A minibinder against a bacterial COQ10 START domain

A lone glutamate stands out in a site otherwise rich in aromatic and aliphatic side chains. It belongs to the target, a bacterial coenzyme Q-binding protein COQ10 START domain-containing protein. The binder has 77 residues, forming three helices and a short tail. Nothing here is measured in a laboratory: the structures are computed, and every effect is judged from those predictions.

Target: MAKAEYSQTVDVPLEKFFDTIVGYENYPQFVEGCKKVEVERKAAGHAVVKYHVSMMKDLWYRLEQTEDRASGKMSWKLIDSDTLKSNVGEWTLKPGKNPNQTDIDYKLDIEFNIPVPGFILSKLVKGSLPAMVKSFEKFAKTGK

Starting binder: DDEKAELRKEFEEVIRSYEKQIREAEKELKNSGSSDPEAEKALKELIASYLILKDFFQSFDKTDLDSFFSALSPLFL

Here is the predicted structure of the unmutated complex.
């Protein structure tokens, strides 16, 4: 099991960035390697999302997403996957220094079906999360 | 550069470990898997999981660092 935390300021108003985060259907347009997303909206703020992704080979995982716009939080837990044993995470959005900025906190606790050393996961997270957040920021700004 | 070379060494160790686990699971499957359908299914799923992650780590050598890490974005969705 490996844990990751990351914090950044993005140049996007909070409500717009939150819309981008919960717009799961749009992820294939701007997240590299995300091939298809199947979204089942259940109740307000609750969705089951199946992600089909390609990272050298195709894999999938299905997450139960909980959206709490009032607190600026979107969280998830794993339902099932062909590669993951657990996946629990959370975006937390807070107003930045001005109305055009948002401070984000990202947390992830992940475990694969087979062992992946925690120090390896830490290195992957540190190298990858900034690029992911940048792609979300760009899509929020430009729709592309 | 030096960061990529250090990561490559660490990934090679993980890949070798996965290859060993795949070989052991394949041997067990050949020796007894057909006599127990539940065990056969479990071994096949285990092999598939190791192959997915092995191929993932092997891809590191075929791309630059920025491209490799950008391609990992789906893990964090």

Every change is made in the binder. Each variant is built on and compared with the template, meaning the best design so far.

1. What happens when Leu77→Gln puts an amide at the binder's C-terminus? Result: The change is predicted to be deleterious. Leu77 nestles among the target's Tyr27, Val31, Cys34, Tyr51 and Phe136, whereas the variant cannot be placed reliably. Burying a polar amide in this largely hydrophobic pocket is probably costly. Leucine stays.

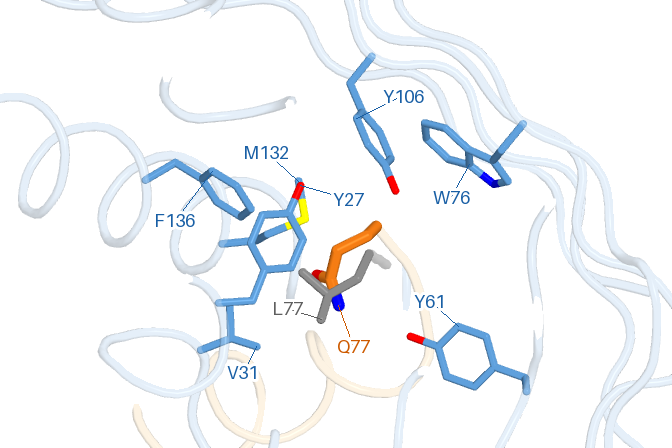
Leu77→Gln near the target's Tyr27, Val31 and Phe136, with the old side chain gray, the new one orange and target residues blue. Throughout, dashed lines are the polar contacts of just the one model drawn; a bond that most other predictions lack is treated as absent in the text.

2. Does it matter if Glu10→Asp shortens an acidic side chain in helix 1? Result: It is computed to be favorable. Glu10 merely rests against the target's Lys123, while Asp10 forms a salt bridge with it and also touches Phe119 and Ile120. The shorter chain seems to position its charge better. This variant becomes the template.

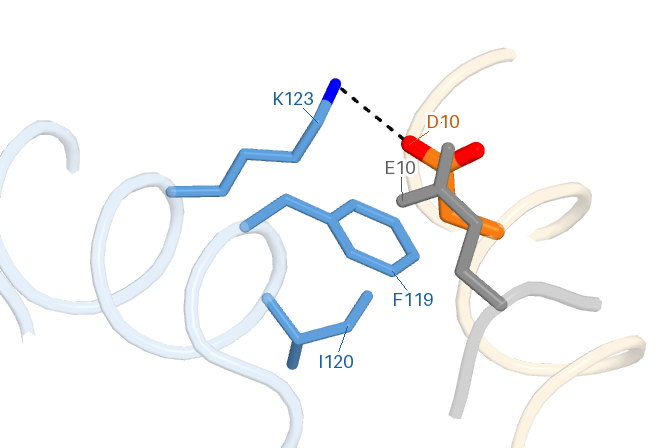
Glu10→Asp with the target's Phe119, Ile120 and Lys123.

3. What does removing a positive charge from helix 1, through Arg16→Ala, do? Result: The effect is predicted to be neutral. Neither arginine nor alanine makes lasting contact with the target, so the interface has little to gain or lose. The template keeps Arg16.

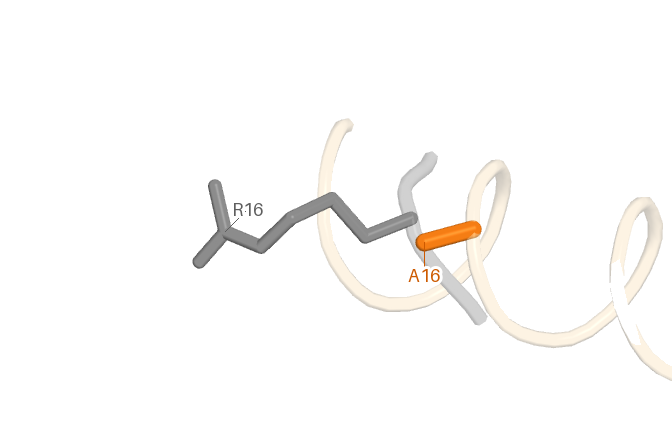
Arg16→Ala, with the old binder laid onto the new pose and no target residue close enough to draw.

4. How does helix 2 respond to the added hydroxyl of Phe57→Tyr? Result: The change is computed to be strongly unfavorable, and the variant's placement is uncertain. Phe57 lies against the target's Ile120 and Leu124 in the starting design but has no persistent target contact in the present template. The contacts therefore leave the loss unexplained. The variant is dropped.

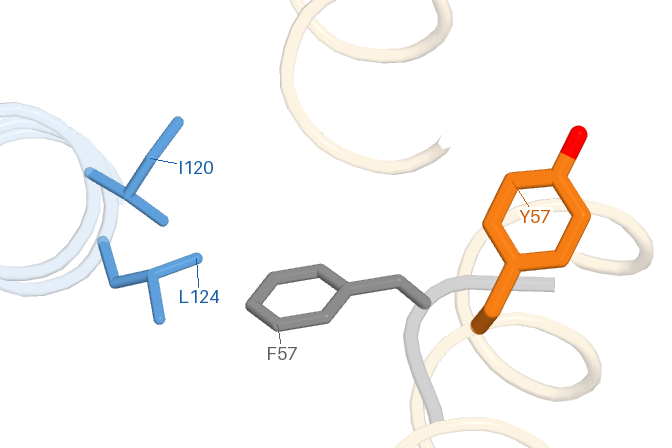
Phe57→Tyr, laid onto the earlier design's pose, with the target's Ile120 and Leu124.

5. What if Phe57→Tyr comes together with Pro74→Ala in helix 3? Result: The pair is predicted to be beneficial. Tyr57 makes no lasting target contact. Ala74 gives up proline's contacts with the target's Val31 and Glu32 but retains Gly33, Val53 and the backbone hydrogen bond to Tyr61. The binder's Phe68 and Ser70 now reach the target's Met55 and Glu32, respectively. Comparison with variant 4 points to alanine, which may relax the helix, although it is never tried without Tyr57. Both changes enter the template.

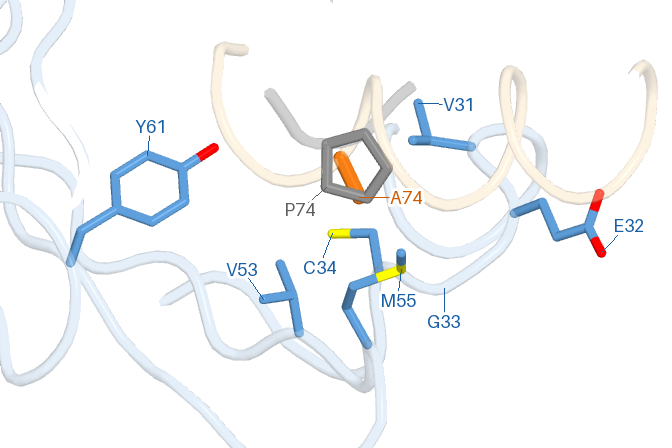
Pro74→Ala with the target's Val31, Glu32, Gly33, Val53 and Tyr61.

6. What follows when Ser73→Asp brings a negative charge into helix 3? Result: A strongly deleterious effect is predicted. Both residues touch the target's Met132, but the surroundings shift. The binder's Phe68 and Ser70 lose their new contacts and its Phe76 leaves the target's Leu129, while binder Ala74 and Leu75 pick up target Cys34 and Leu59. A carboxylate without a charge partner probably sits poorly beside methionine. Serine remains.

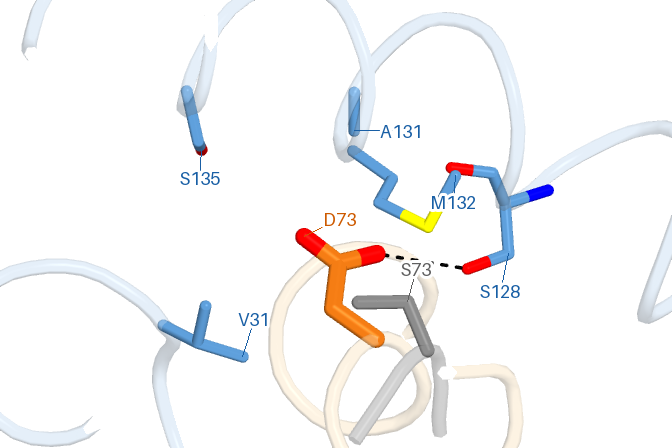
Ser73→Asp with the target's Val31, Ser128 and Met132.

7. What comes of trimming both helix 2 and the tail, with Ile52→Val and Leu77→Gly? Result: Together they are predicted to be neutral. Val52 keeps the target's Pro115 but loses Ile114. Gly77 vacates leucine's pocket while preserving a backbone hydrogen bond to the target's Tyr61. The binder's Phe76 loses some of its hold, while its Val14, Leu53 and Leu75 gain contacts. Set beside variant 1, this suggests that an empty pocket costs less than a polar occupant, though the paired change and newer template cloud the comparison. Neither change is kept.

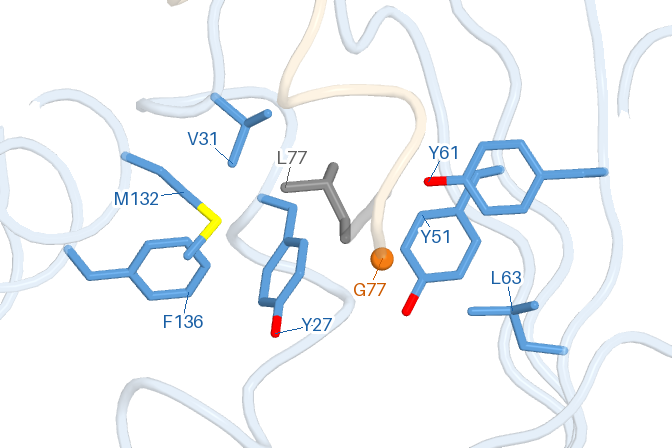
Leu77→Gly with the target's Tyr27, Val31, Tyr51, Tyr61 and Phe136.

8. How do Leu7→Met in helix 1 and Ala74→Lys in helix 3 fare together? Result: They are computed to be highly unfavorable, and no dependable binding arrangement emerges. In the template, Leu7 lies against the target's Lys123 and Leu124, and Ala74 against Gly33 and Val53. A long, charged lysine may not fit where alanine does, but methionine's share of the loss is unknown. Both are discarded.

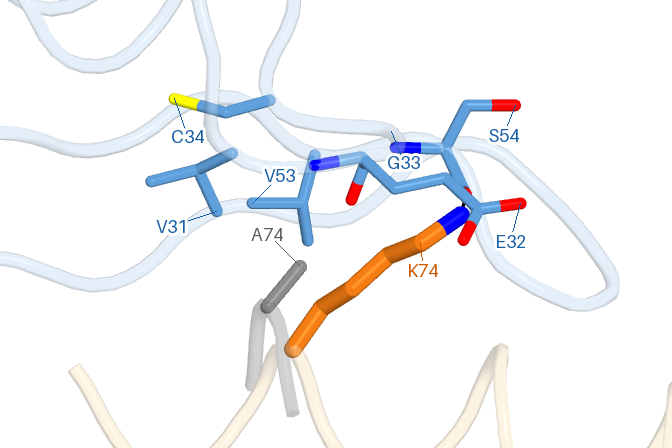
Ala74→Lys with the target's Glu32, Gly33, Cys34 and Val53.

9. What does Phe76→Met do by swapping a ring in the tail for a flexible chain? Result: It is predicted to be strongly deleterious. Methionine preserves the backbone hydrogen bond to the target's Tyr106 and the contacts with Leu108, Val125, Ser128 and Leu129, but no longer reaches Ile110 or Met132. The broad, rigid ring apparently fills this cavity better, so hydrophobicity alone seems insufficient. Phe76 stays.

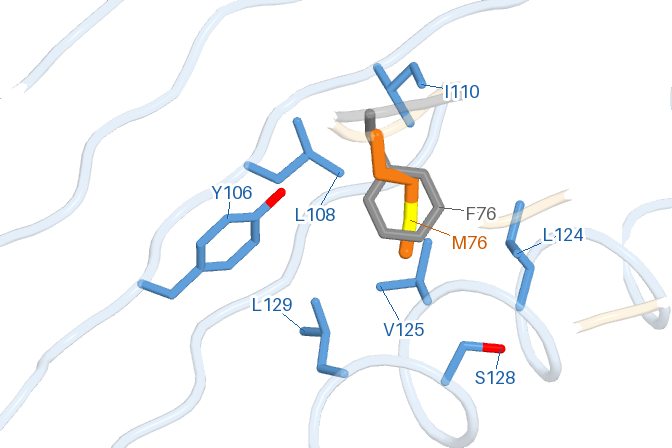
Phe76→Met with the target's Tyr106, Leu108, Ile110, Val125 and Leu129.

10. What happens when Leu53→Gly removes a side chain from helix 2? Result: The computed effect is highly unfavorable. Leucine only grazes the target's Pro115 and Val116, and glycine has no stable contact. The binder's Ser59 and Phe76 also lose the target's Met56 and Met132, respectively, although helix 1 gains contacts. So large a penalty may reflect glycine weakening the helix or the binder's own core. Leucine is retained.

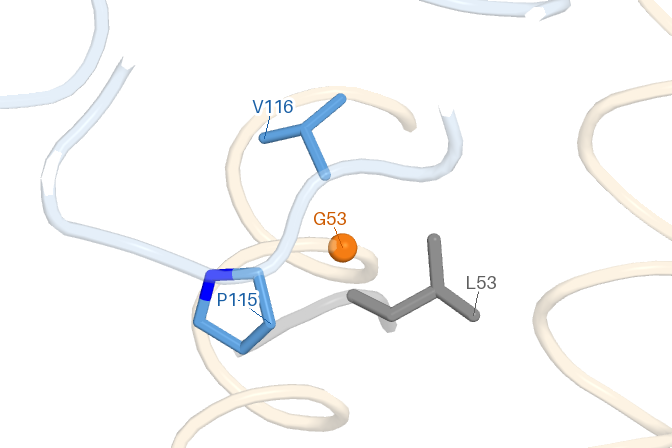
Leu53→Gly with the target's Pro115 and Val116.

11. What if helix 2 gains a ring through Ile52→Phe while helix 3 loses one through Phe69→Met? Result: The combination is predicted to be neutral. Phe52 adds the target's Met56 and Val116 to isoleucine's partners, Ile114 and Pro115. Met69 still covers the target's Leu124, Gly127 and Ser128 but loses the backbone hydrogen bond to Ser128. The effects may cancel, or both may be small. The template stands.

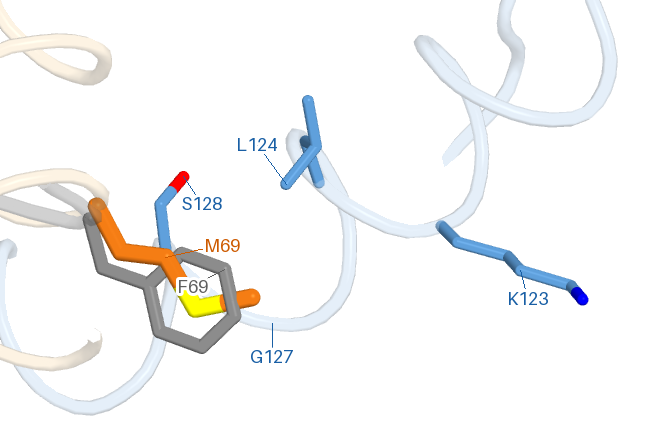
Phe69→Met with the target's Leu124, Gly127 and Ser128.

12. How does helix 3 take Phe69→Leu combined with Ser73→Asn? Result: Here the prediction is neutral. Leu69 covers the same patch as phenylalanine, without the backbone hydrogen bond. Asn73 adds hydrogen bonds to the target's Ser128 and the backbone of Met132, but the binder's Phe76 loses contact with those residues and Leu129. Asparagine resembles aspartate in size, which suggests that charge is the trouble in variant 6. Neither change is adopted.

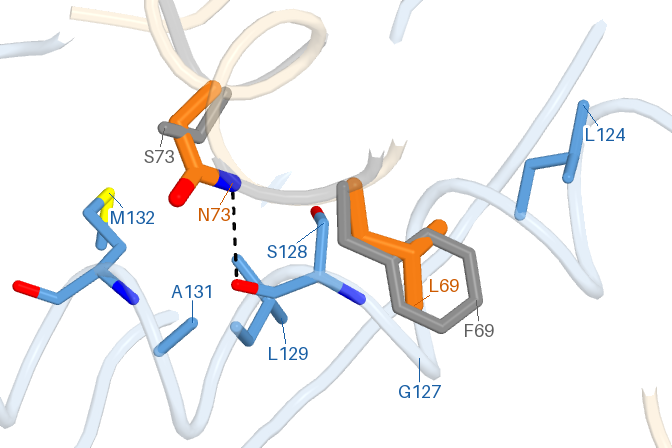
Phe69→Leu and Ser73→Asn with the target's Leu124, Gly127, Ser128 and Met132.

13. What does a larger side chain in helix 2, Leu53→Phe, bring? Result: The change is predicted to be neutral. Where leucine brushes the target's Pro115 and Val116, phenylalanine settles against Val116, Pro117 and Ile120. Taken with the glycine variant, this suggests that the position needs a substantial side chain but gains little from extra target contact. Leu53 stays.

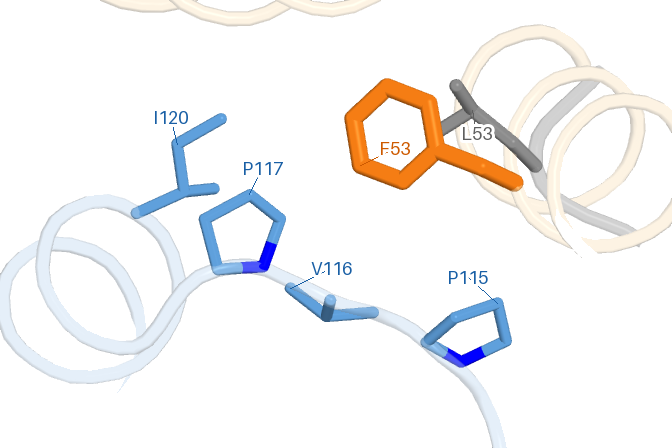
Leu53→Phe with the target's Pro115, Val116, Pro117 and Ile120.

14. What is the effect of Phe69→Tyr, which adds a hydroxyl in helix 3? Result: It is computed to be favorable. Tyrosine lies on the target's Leu124, Gly127 and Ser128, as phenylalanine does. Yet the backbone hydrogen bond to Ser128 disappears, as does the contact between that serine and the binder's Phe76. These contacts do not account for the gain. Tyr69 joins the template.

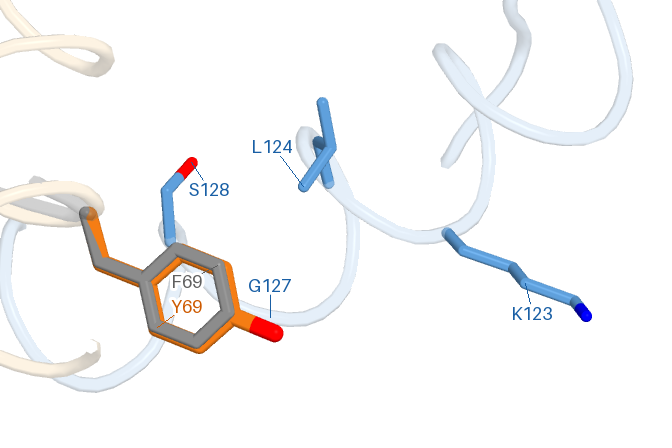
Phe69→Tyr with the target's Lys123, Leu124, Gly127 and Ser128.

15. How does Ile52→Phe in helix 2 fare alone on this template? Result: The change is predicted to be deleterious. Isoleucine touches only the target's Pro115, whereas phenylalanine leaves it for the target's Met56, Lys57, Thr83, Phe112 and Ile114. Despite other new contacts, the binder's Phe56 loses the target's Ile114 and Val116, and its Phe60 loses Leu124. The ring may displace useful packing, a cost that could depend on context, since variant 11 is neutral. Isoleucine remains.

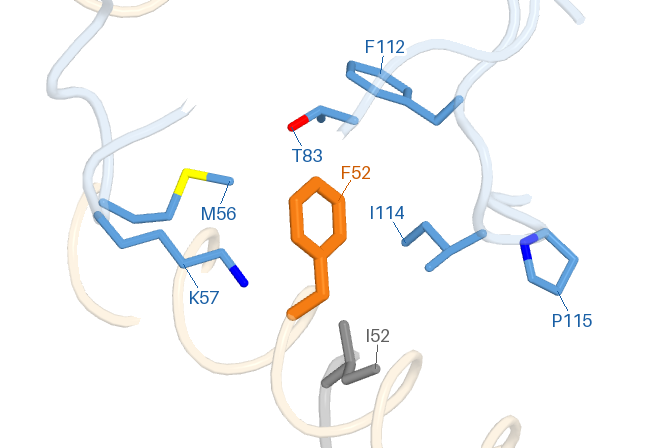
Ile52→Phe with the target's Met56, Lys57, Thr83, Phe112, Ile114 and Pro115.

16. Does it matter if Ser49→Ala takes a hydroxyl from helix 2? Result: A neutral effect is predicted. Both small side chains rest against the target's Pro115, so the hydroxyl appears to contribute little. The template keeps serine.

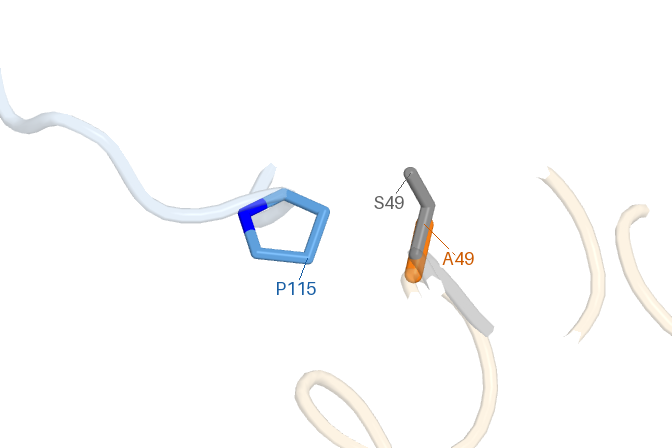
Ser49→Ala with the target's Pro115.

17. What if Ser49→Ala is joined by Ser70→Arg in helix 3? Result: This pair is predicted to be neutral. Ala49 retains the target's Pro115, and Arg70 turns serine's simple contact with Glu32, the site's lone glutamate, into a salt bridge. The attraction may be offset by the cost of stripping water from the charges and fixing a flexible side chain. Neither change is carried forward.

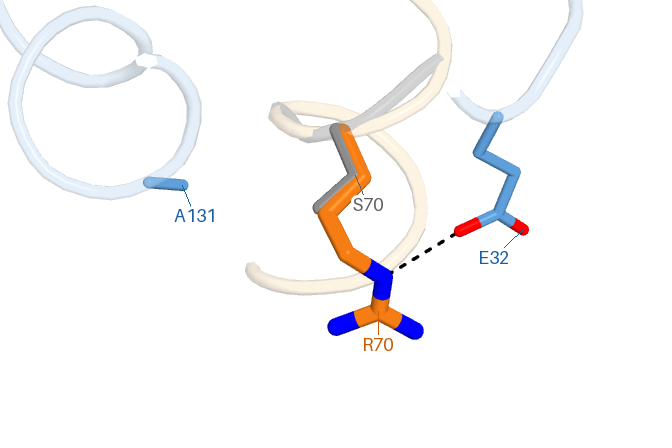
Ser70→Arg with the target's Glu32 and Ala131.

18. What do neighboring positive charges in helix 3, from Ser70→Arg and Ala71→Lys, do? Result: The computed outcome is neutral. Arg70 again pairs with the target's Glu32. Ala71 only skims the target's Glu32 and Met55, while Lys71 leans on Glu32 without forming a salt bridge. The binder's Ala74 loses the target's Gly33. Extra charge seems to buy little here, and the template is unchanged.

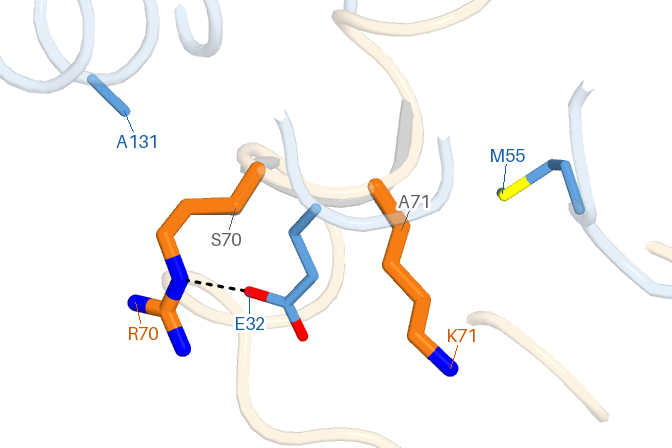
Ser70→Arg and Ala71→Lys with the target's Glu32, Met55 and Ala131.

The best design overall is variant 14, carrying Glu10→Asp, Phe57→Tyr, Phe69→Tyr and Pro74→Ala. Its interface is modelled with confidence and is predicted to be far more favorable than that of the starting binder.

Final binder: DDEKAELRKDFEEVIRSYEKQIREAEKELKNSGSSDPEAEKALKELIASYLILKDFYQSFDKTDLDSFYSALSALFL

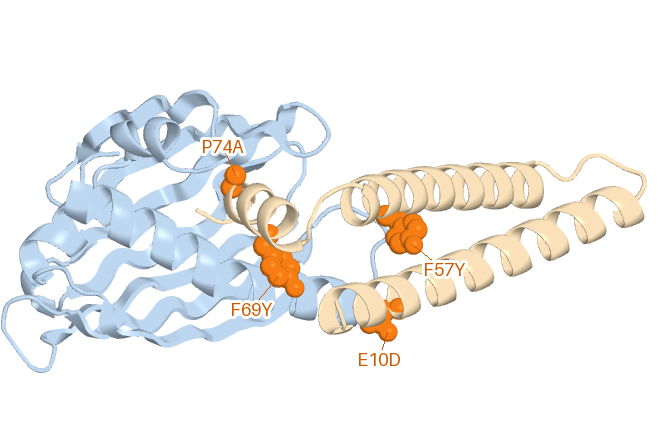
The whole final complex, with the target pale blue, the binder pale orange and side chains that differ from the start as orange spheres.

What does this target want from a binder? The predictions favor a hydrophobic tail, with phenylalanine at binder position 76 filling the cavity lined by the target's Leu108, Ile110, Val125, Leu129 and Met132. Leucine suits position 77, although glycine is tolerated in a paired change. Just before the tail, they favor an uncharged residue at 73, alanine at 74 when Tyr57 is present, and tyrosine at 69, lying across the target's Leu124, Gly127 and Ser128.

On helix 1, the predictions favor aspartate at 10, paired with the target's Lys123. On helix 2, they favor a modest aliphatic side chain at 52 and a substantial hydrophobic one at 53. The binder's Phe56, Phe60, Phe68, Leu72 and Leu75 supply further modelled packing, though none is varied.

The predictions argue against glutamine at 77, methionine at 76, aspartate at 73, glycine at 53, phenylalanine alone at 52, Tyr57 with Pro74, and Met7 with Lys74. Positive charge near the target's Glu32 at positions 70 and 71 brings no computed gain, and added contacts deserve little trust when they come at the expense of existing packing.